# A helical minibinder against a bacterial DUF3261 protein

The starting design was a 67-residue minibinder that laid two helices across the strands and an adjoining loop of its target, a bacterial DUF3261 domain-containing protein.

Target sequence: MTIRSLFVLLIFLLGGCSSQPAPTAYLDKGTVMALPAPVLATPFYRQQLLTATVGEGAHQLMTVLEADGSQLTLVGLTPTGIRLFRVRYDQQGIATQQLSPLLATGMPPVTQVLADVMLCYWPLASWQPQLPPGWTLRDQGLTRRLRSPDGALVTEIGYQDKGGVREPVSLQQHVFHYRLQLETLSQ

Starting design: DDEEDNDNTEGLTPAEKFRKRLRKLERLSKRAYRKYLRDLAAGAGSPKELEEEYMRNVRKALRDSRQ

Predicted starting complex, target first:
């Protein structure tokens, strides 16, 4: 290590303290993808009932999502009105707060829930720079499909068109073998 | 359950609207759950029928809390 290299390293440490790691999600057992920035051109708000089917089991979660153009907040609740978690994702990174001990068992990582929500709602242009080499994300009609480099279908999202606005109604994950039904009951 | 349900968001910041709607969703969902438990204890229907009514009320809570 030269004196010049030491000065450059010291300057970076003093000027940039630390960068938050980009939140990531698994695409399959060996592939991770960074989430896009929480930036959207148009703020939006969604309240949803999610039904997750894994094998013969079904689990329900209410979600409240707000994207204000520069950050997002996602709150998950049981259908009984118990807050389970809050996620805040902004330019400084992601912060996850457990709000109930009920979150501790049987739930997927909150970042995976966030990733699925962002896959549904964020435009393709936000995702393109995040895709690992050879992966594709494409829209065709009311369907969005994520494919691995060998062409295998990994995630399929179904939409309904309601008054010129498409809303996600289903997400099928073919690698981790779960299905989400999304009901957006107030937007 | 007698508390006034104030739906007016006029003049609120986006963050205040978010918190108010979240609290309303909580209140309505808890109300639906308490009704379900009362009906179950009273034998007001089969467990399956009461669960279905409960979920209809959860969906209603989601619709109503936005407004």
């Amino acid at each position: 290590m030269t004196i010049r290299s030491l000065f450059v390293l010291l300057i970076f440490l003093l000027g940039g303290c630390s960068s938050q790691p980009a939140p990531t999600a698994y695409l399959d057992k060996g592939t991770v993808m960074a989430l896009p920035a929480p930036v959207l051109a148009t703020p939006f708000y969604r309240q949803q009932l999610l039904t997750a089917t894994v094998g013969e089991g079904a689990h329900q979660l209410m979600t409240v999502l707000e994207a204000d153009g520069s950050q997002l907040t996602l709150v998950g609740l049981t259908p009984t009105g118990i807050r389970l978690f809050r996620v805040r994702y902004d330019q400084q990174g992601i912060a996850t707060q457990q709000l109930s001990p009920l979150l501790a068992t049987g739930m997927p990582p909150v970042t995976q829930v966030l990733a699925d929500v962002m896959l549904c709602y964020w435009p393709l242009a936000s995702w393109q720079p995040q895709l690992p080499p050879g992966w594709t994300l494409r829209d065709q009609g009311l369907t969005r499909r994520l494919r691995s480099p060998d062409g295998a279908l990994v995630t399929e999202i179904g939409y309904q068109d309601k008054g010129g606005v498409r809303e996600p109604v289903s997400l099928q994950q073919h690698v981790f073998h779960y299905r989400l039904q999304l009901e957006t009951l107030s937007q | 359950d007698d508390e006034e349900d104030n739906d007016n968001t006029e003049g609120l910041t986006p963050a205040e609207k978010f918190r108010k709607r979240l609290r309303k969703l909580e209140r309505l969902s808890k109300r639906a759950y308490r009704k379900y438990l009362r009906d179950l204890a009273a034998g007001a229907g089969s467990p399956k029928e009461l669960e279905e009514e409960y979920m209809r009320n959860v969906r209603k809570a989601l619709r109503d809390s936005r407004q």

On the first helix, Phe18, Leu22 and Leu25 covered a largely nonpolar target surface including Tyr45, Met62, Val64, Val75 and Leu77, while Glu26 paired with target Arg83. The second helix set Leu62 among the target's Leu49, Met62 and Leu185, and Arg59 against its Glu183. Both helices reached the target loop at Pro79 to Gly81.

All structures and outcomes here were computational predictions, and real binding may differ.

## 1. F18V and L25F

The variant carrying F18V and L25F ranked far worse than the starting design. Binder Phe18 had spanned target Tyr45, Val64, Glu66, Thr73 and Val75, and binder Leu25 had rested on target Met62. No reliable placement emerged for the variant. Valine may have left the broad patch uncovered, or the new ring at 25 may have crowded the interface.

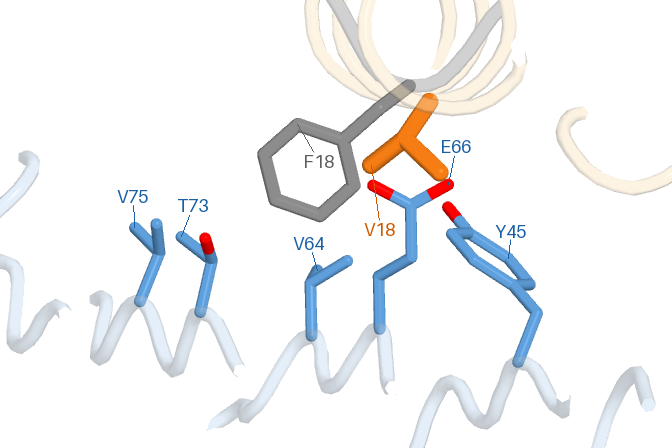
F18V overlaid on the earlier pose, with the old side chain gray, the new one orange, and target Tyr45, Val64, Glu66, Thr73 and Val75 blue. These views use one predicted model apiece and draw its polar contacts as dashes; the discussion ignores those that don't recur across predictions.

## 2. S29L and L62V

Combining S29L with L62V also ranked far worse. Binder Ser29 had only grazed the target, whereas Leu29 leaned on its Gly81. On the second helix, Val62 still reached target Gln47, Met62 and Leu185, but lost leucine's contacts with Gln48 and Leu49 and the backbone hydrogen bond to Gln47. Binder Arg21, Leu25 and Met55 also lost contacts, although Arg66 gained a hydrogen bond to target Ser186. Either mutation could have unsettled the helices.

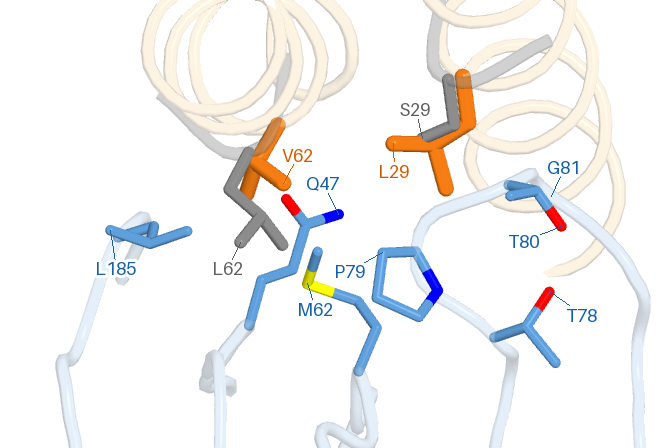
L62V and S29L, with target Gln47, Met62, Leu185 and Thr78 to Gly81.

## 3. P14H and F18W

With P14H and F18W, the design ranked worse than the running best. Histidine at binder position 14, like proline, only brushed target Glu66. Trp18 kept all of phenylalanine's partners and added target Leu65, so the contacts did not explain the decline. Touching more of the target did not guarantee a better fit.

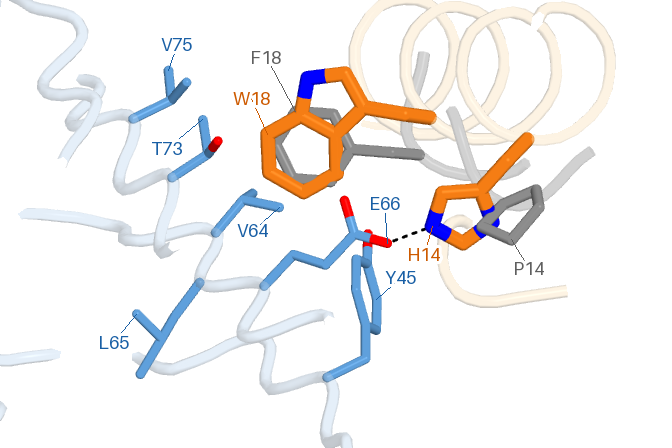
F18W and P14H near target Tyr45, Val64, Leu65, Glu66, Thr73 and Val75.

## 4. K30A

The single mutation K30A ranked far worse. Lys30, on the first helix, had lain against target Gly81, and the alanine variant could not be placed with confidence. Lysine's long methylene chain can cover the exposed backbone at a glycine, which alanine probably could not reach, though so modest a contact hardly explained so large a drop.

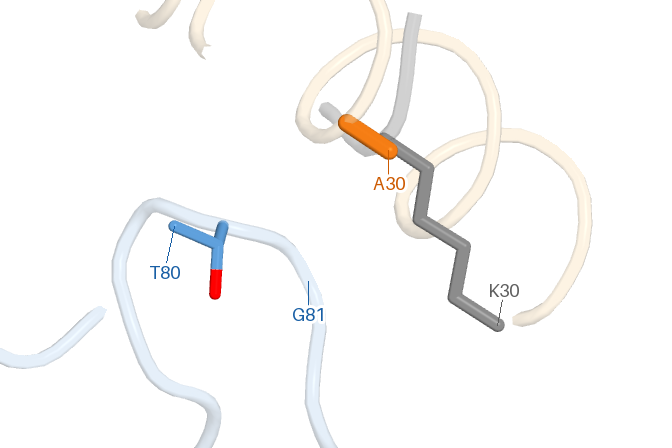
K30A beside target Thr80 and Gly81.

## 5. L22D and L62W

L22D together with L62W ranked about the same as the running best and was not carried forward. The binder, however, sat differently. Its Leu22 had touched target Val75, Leu77 and Arg83, whereas Asp22 formed salt bridges with Arg83 and Arg86. Binder position 62 left the site around target Leu49 and, as tryptophan, met Leu77, Thr80 and Gly81. The tie therefore said little about either residue's fit in the original arrangement.

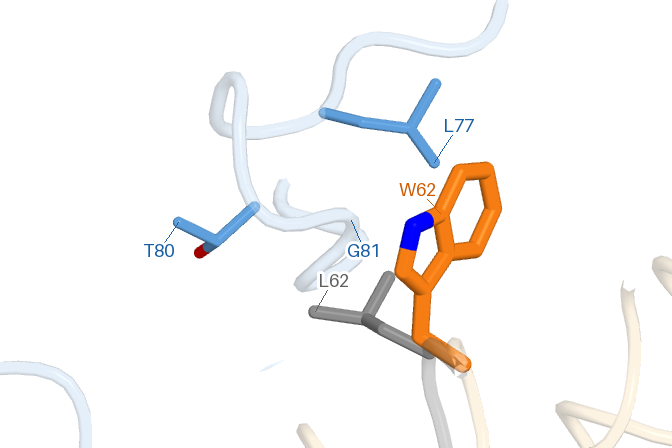
L62W with target Leu77, Thr80 and Gly81, the old binder overlaid on the new pose.

## 6. R21M and R59Y

Replacing two arginines through R21M and R59Y gave a variant that ranked far worse. Binder Arg21 had rested on target Tyr45, while binder Arg59 had lain along Leu49 and Leu185 and paired with Glu183. The variant had no dependable pose. Tyrosine could not preserve that salt bridge, but the effect of each mutation remained unresolved.

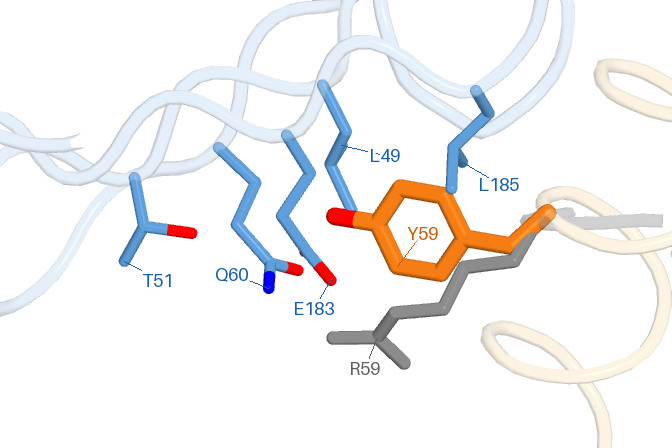
R59Y overlaid on the earlier pose, among target Leu49, Thr51, Gln60, Glu183 and Leu185.

## 7. V58Y and L62E

The second-helix pair V58Y and L62E ranked far worse. Binder Val58 had touched target Pro79, and Leu62 had filled the site lined by target Leu49, Met62 and Leu185. No convincing complex was predicted. Burying a carboxylate among those side chains would probably be costly, and tyrosine may have been too bulky beside the loop.

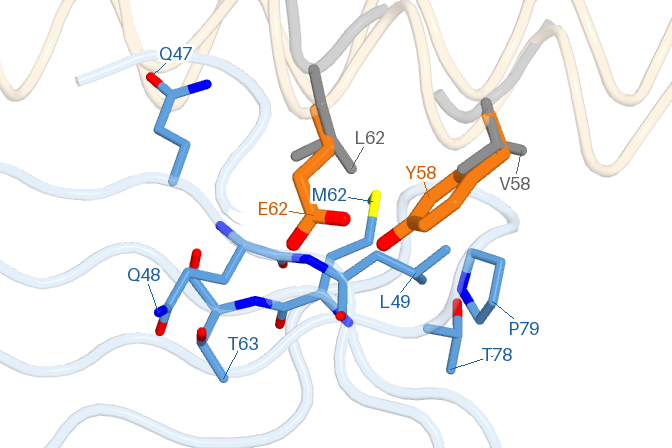
L62E and V58Y overlaid on the earlier pose, near target Gln47, Leu49, Met62 and Pro79.

## 8. R21F

On its own, R21F ranked far worse. Binder Arg21 had lain against target Tyr45, and although phenylalanine might seem a natural partner for that ring, the variant's placement was uncertain. The position may have depended on arginine's charge or flexibility.

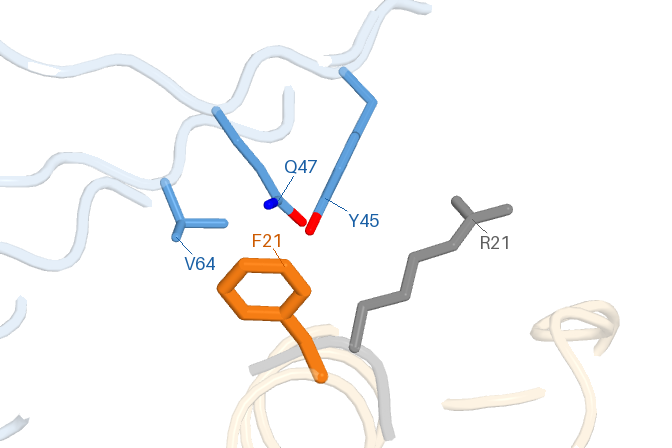
R21F overlaid on the earlier pose, with target Tyr45, Gln47 and Val64.

## 9. R59A

R59A likewise ranked far worse than the running best. Binder Arg59 had offered a nonpolar stem to target Leu49 and Leu185 and a charged tip to Glu183. Alanine could supply neither the reach nor the charge, which plausibly explained why no clear pose remained.

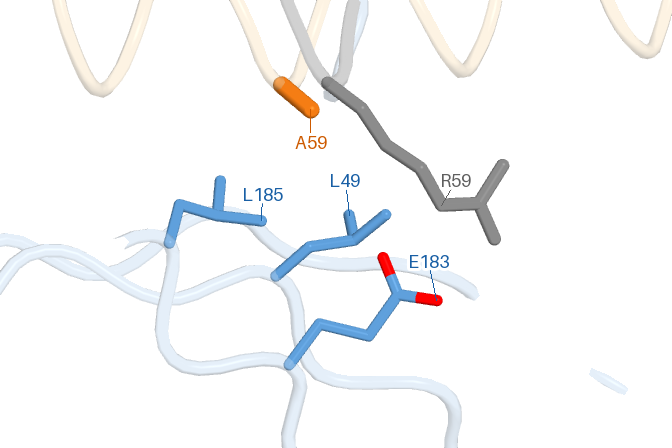
R59A opposite target Leu49, Glu183 and Leu185.

## 10. Y54F

Y54F ranked better and became the running best. On the second helix, Tyr54 had formed a hydrogen bond to the backbone of target Pro79, whereas Phe54 settled against Pro79 and Thr80. A hydroxyl must give up water to bond at an interface, and here a plain ring against the loop appeared to be the better bargain.

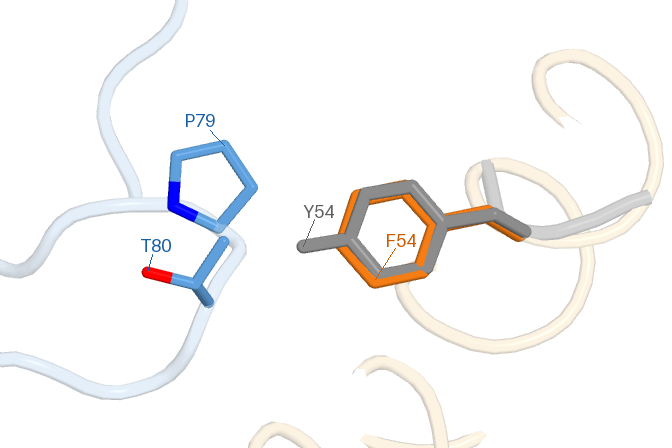
Y54F beside target Pro79 and Thr80.

## 11. L22I and L25V

Added to the Phe54 design, L22I and L25V ranked better, and both were carried forward. Binder Ile22 kept target Val75 and Arg83 but exchanged Leu77 for Val64. Binder Val25 kept target Met62 and picked up Leu77. The two β-branched side chains may have shared this nonpolar surface more effectively, though neither was tested alone.

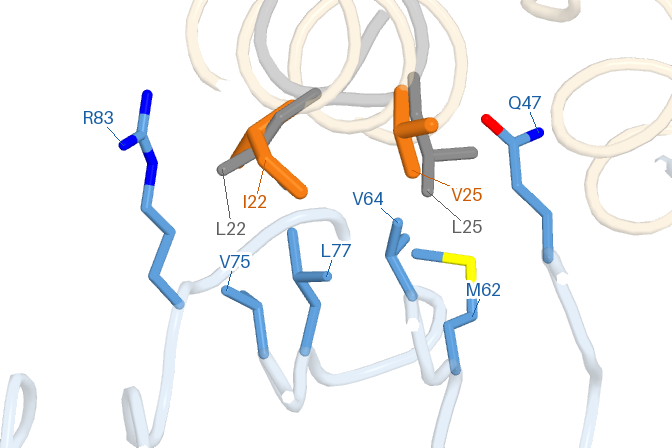
L22I and L25V with target Gln47, Met62, Val64, Val75, Leu77 and Arg83.

## 12. E26Y and Y33N

Against the new running best, E26Y with Y33N ranked far worse. Binder Glu26 had formed a salt bridge with target Arg83, and binder Tyr33 had covered Thr80. The variant lacked a trustworthy pose. Losing the charge pair, the aromatic cover or both may have loosened the first helix from the loop.

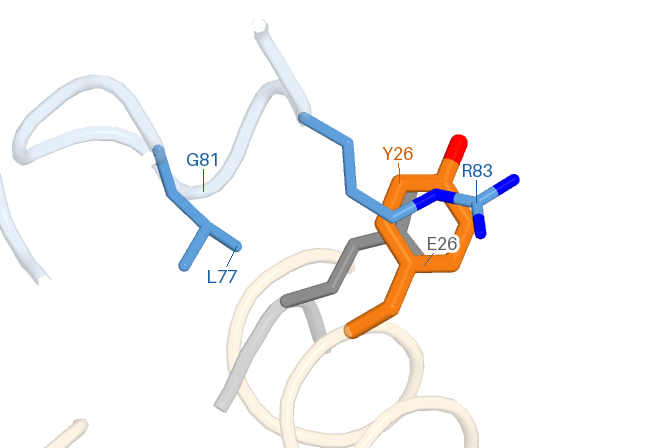
E26Y near target Leu77, Gly81 and Arg83.

## 13. R21Y and M55L

The variant with R21Y and M55L ranked far worse. In the running best, binder Arg21 met target Tyr45, and binder Met55 reached Leu49, Gln60 and Pro79. The variant's contacts could not be assigned reliably. The result echoed R21F, although branched leucine may also have fitted poorly in place of flexible methionine.

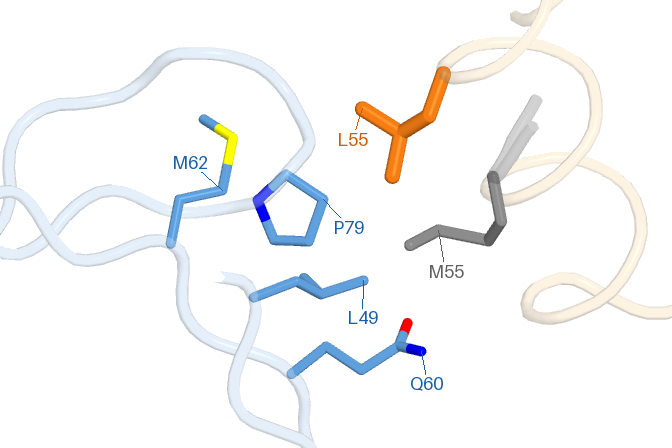
M55L overlaid on the earlier pose, among target Leu49, Gln60, Met62 and Pro79.

## 14. V58M and R59Y

Introducing V58M and R59Y made the design rank far worse. Binder Val58 had fitted against target Met62 and Pro79, next to the salt bridge from Arg59 to target Glu183. No well-defined arrangement replaced this one. Loss of the arginine was a plausible cause, given R59A, so methionine could not be judged separately.

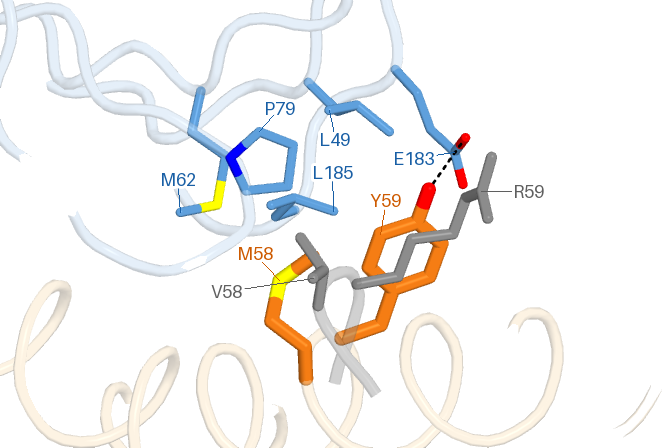
R59Y and V58M with target Leu49, Met62, Pro79, Glu183 and Leu185.

## 15. R19D and V25L

R19D combined with V25L ranked better, and this variant became the running best. Binder Arg19 had made no lasting target contact, whereas Asp19 formed a salt bridge with target Arg86. The restored Leu25 kept target Met62 but gave up Leu77. On the other helix, Leu62 gained contacts with target Gln47 and Gln48 and a backbone hydrogen bond to Ser186. An acid facing the target's arginines offered a likely explanation, but the pairing left the credit uncertain.

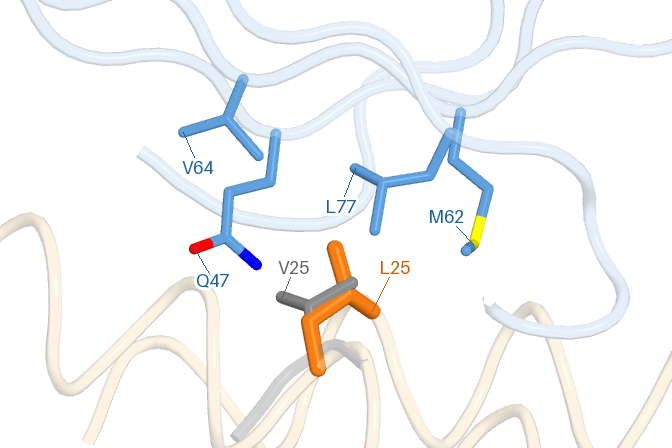
V25L near target Gln47, Met62, Val64 and Leu77.

## 16. Y33F and R63M

Y33F and R63M left the ranking essentially unchanged, and the running best stood. Binder Phe33 covered target Thr80 as tyrosine had, and binder Met63 took over arginine's contact with target Leu185. These contacts seemed to rely on a ring and an aliphatic chain, with little need for the hydroxyl or the charge.

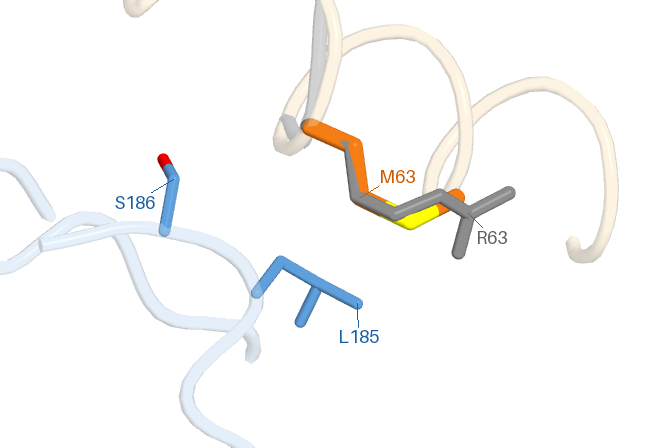
R63M beside target Leu185 and Ser186.

## 17. I22D and V58Y

The combination of I22D and V58Y ranked far worse. Binder Ile22 had touched target Val64, Val75 and Arg83, and binder Val58 had met Met62 and Pro79. The variant found no secure placement. Aspartate probably suited the valine patch poorly, although it had been tolerated alongside Trp62 in a different pose. Tyrosine may again have crowded the loop.

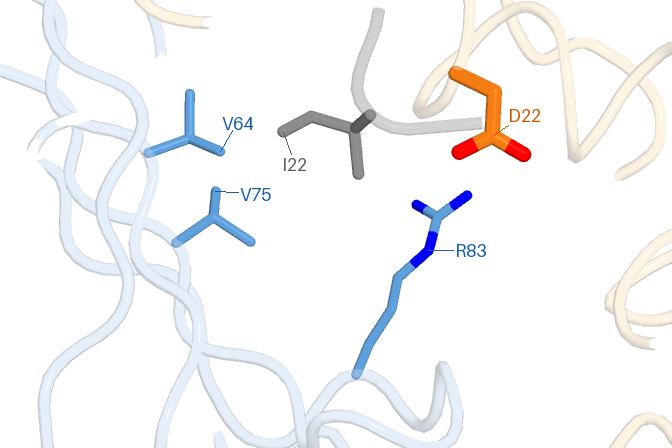
I22D overlaid on the earlier pose, with target Val64, Val75 and Arg83.

## What the target asked of a binder

The best design overall was variant 15, which differed from the start by R19D, L22I and Y54F. It ranked far better than the starting design, and its interface was predicted with confidence.

Final design: DDEEDNDNTEGLTPAEKFDKRIRKLERLSKRAYRKYLRDLAAGAGSPKELEEEFMRNVRKALRDSRQ

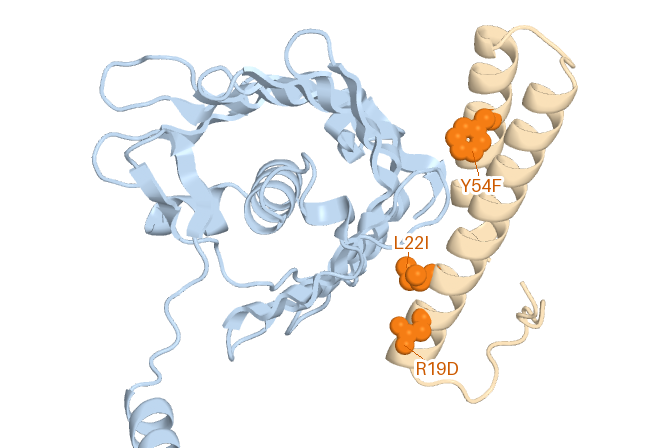
The final complex, with the target pale blue, the binder pale orange and the side chains changed by R19D, L22I and Y54F as orange spheres.

The predictions favored a nonpolar center of well-matched side chains. On the binder, this meant phenylalanine at 18, aliphatic residues at 22 and 25, methionine at 55, compact valine at 58 and leucine at 62. Against the target loop, they favored phenylalanine over tyrosine at 54 and lysine over alanine at 30, and accepted either ring at 33.

Around that center, the favored design placed acids at binder positions 19 and 26, facing target Arg86 and Arg83, and arginines at 21 and 59, facing target Tyr45 and Glu183. The clearest changes to avoid were phenylalanine at 21 and alanine at 30 or 59, each tested alone. Paired mutations also argued, less directly, against resizing binder Phe18, enlarging Val58, removing the charge at 26, and shortening or charging Leu62.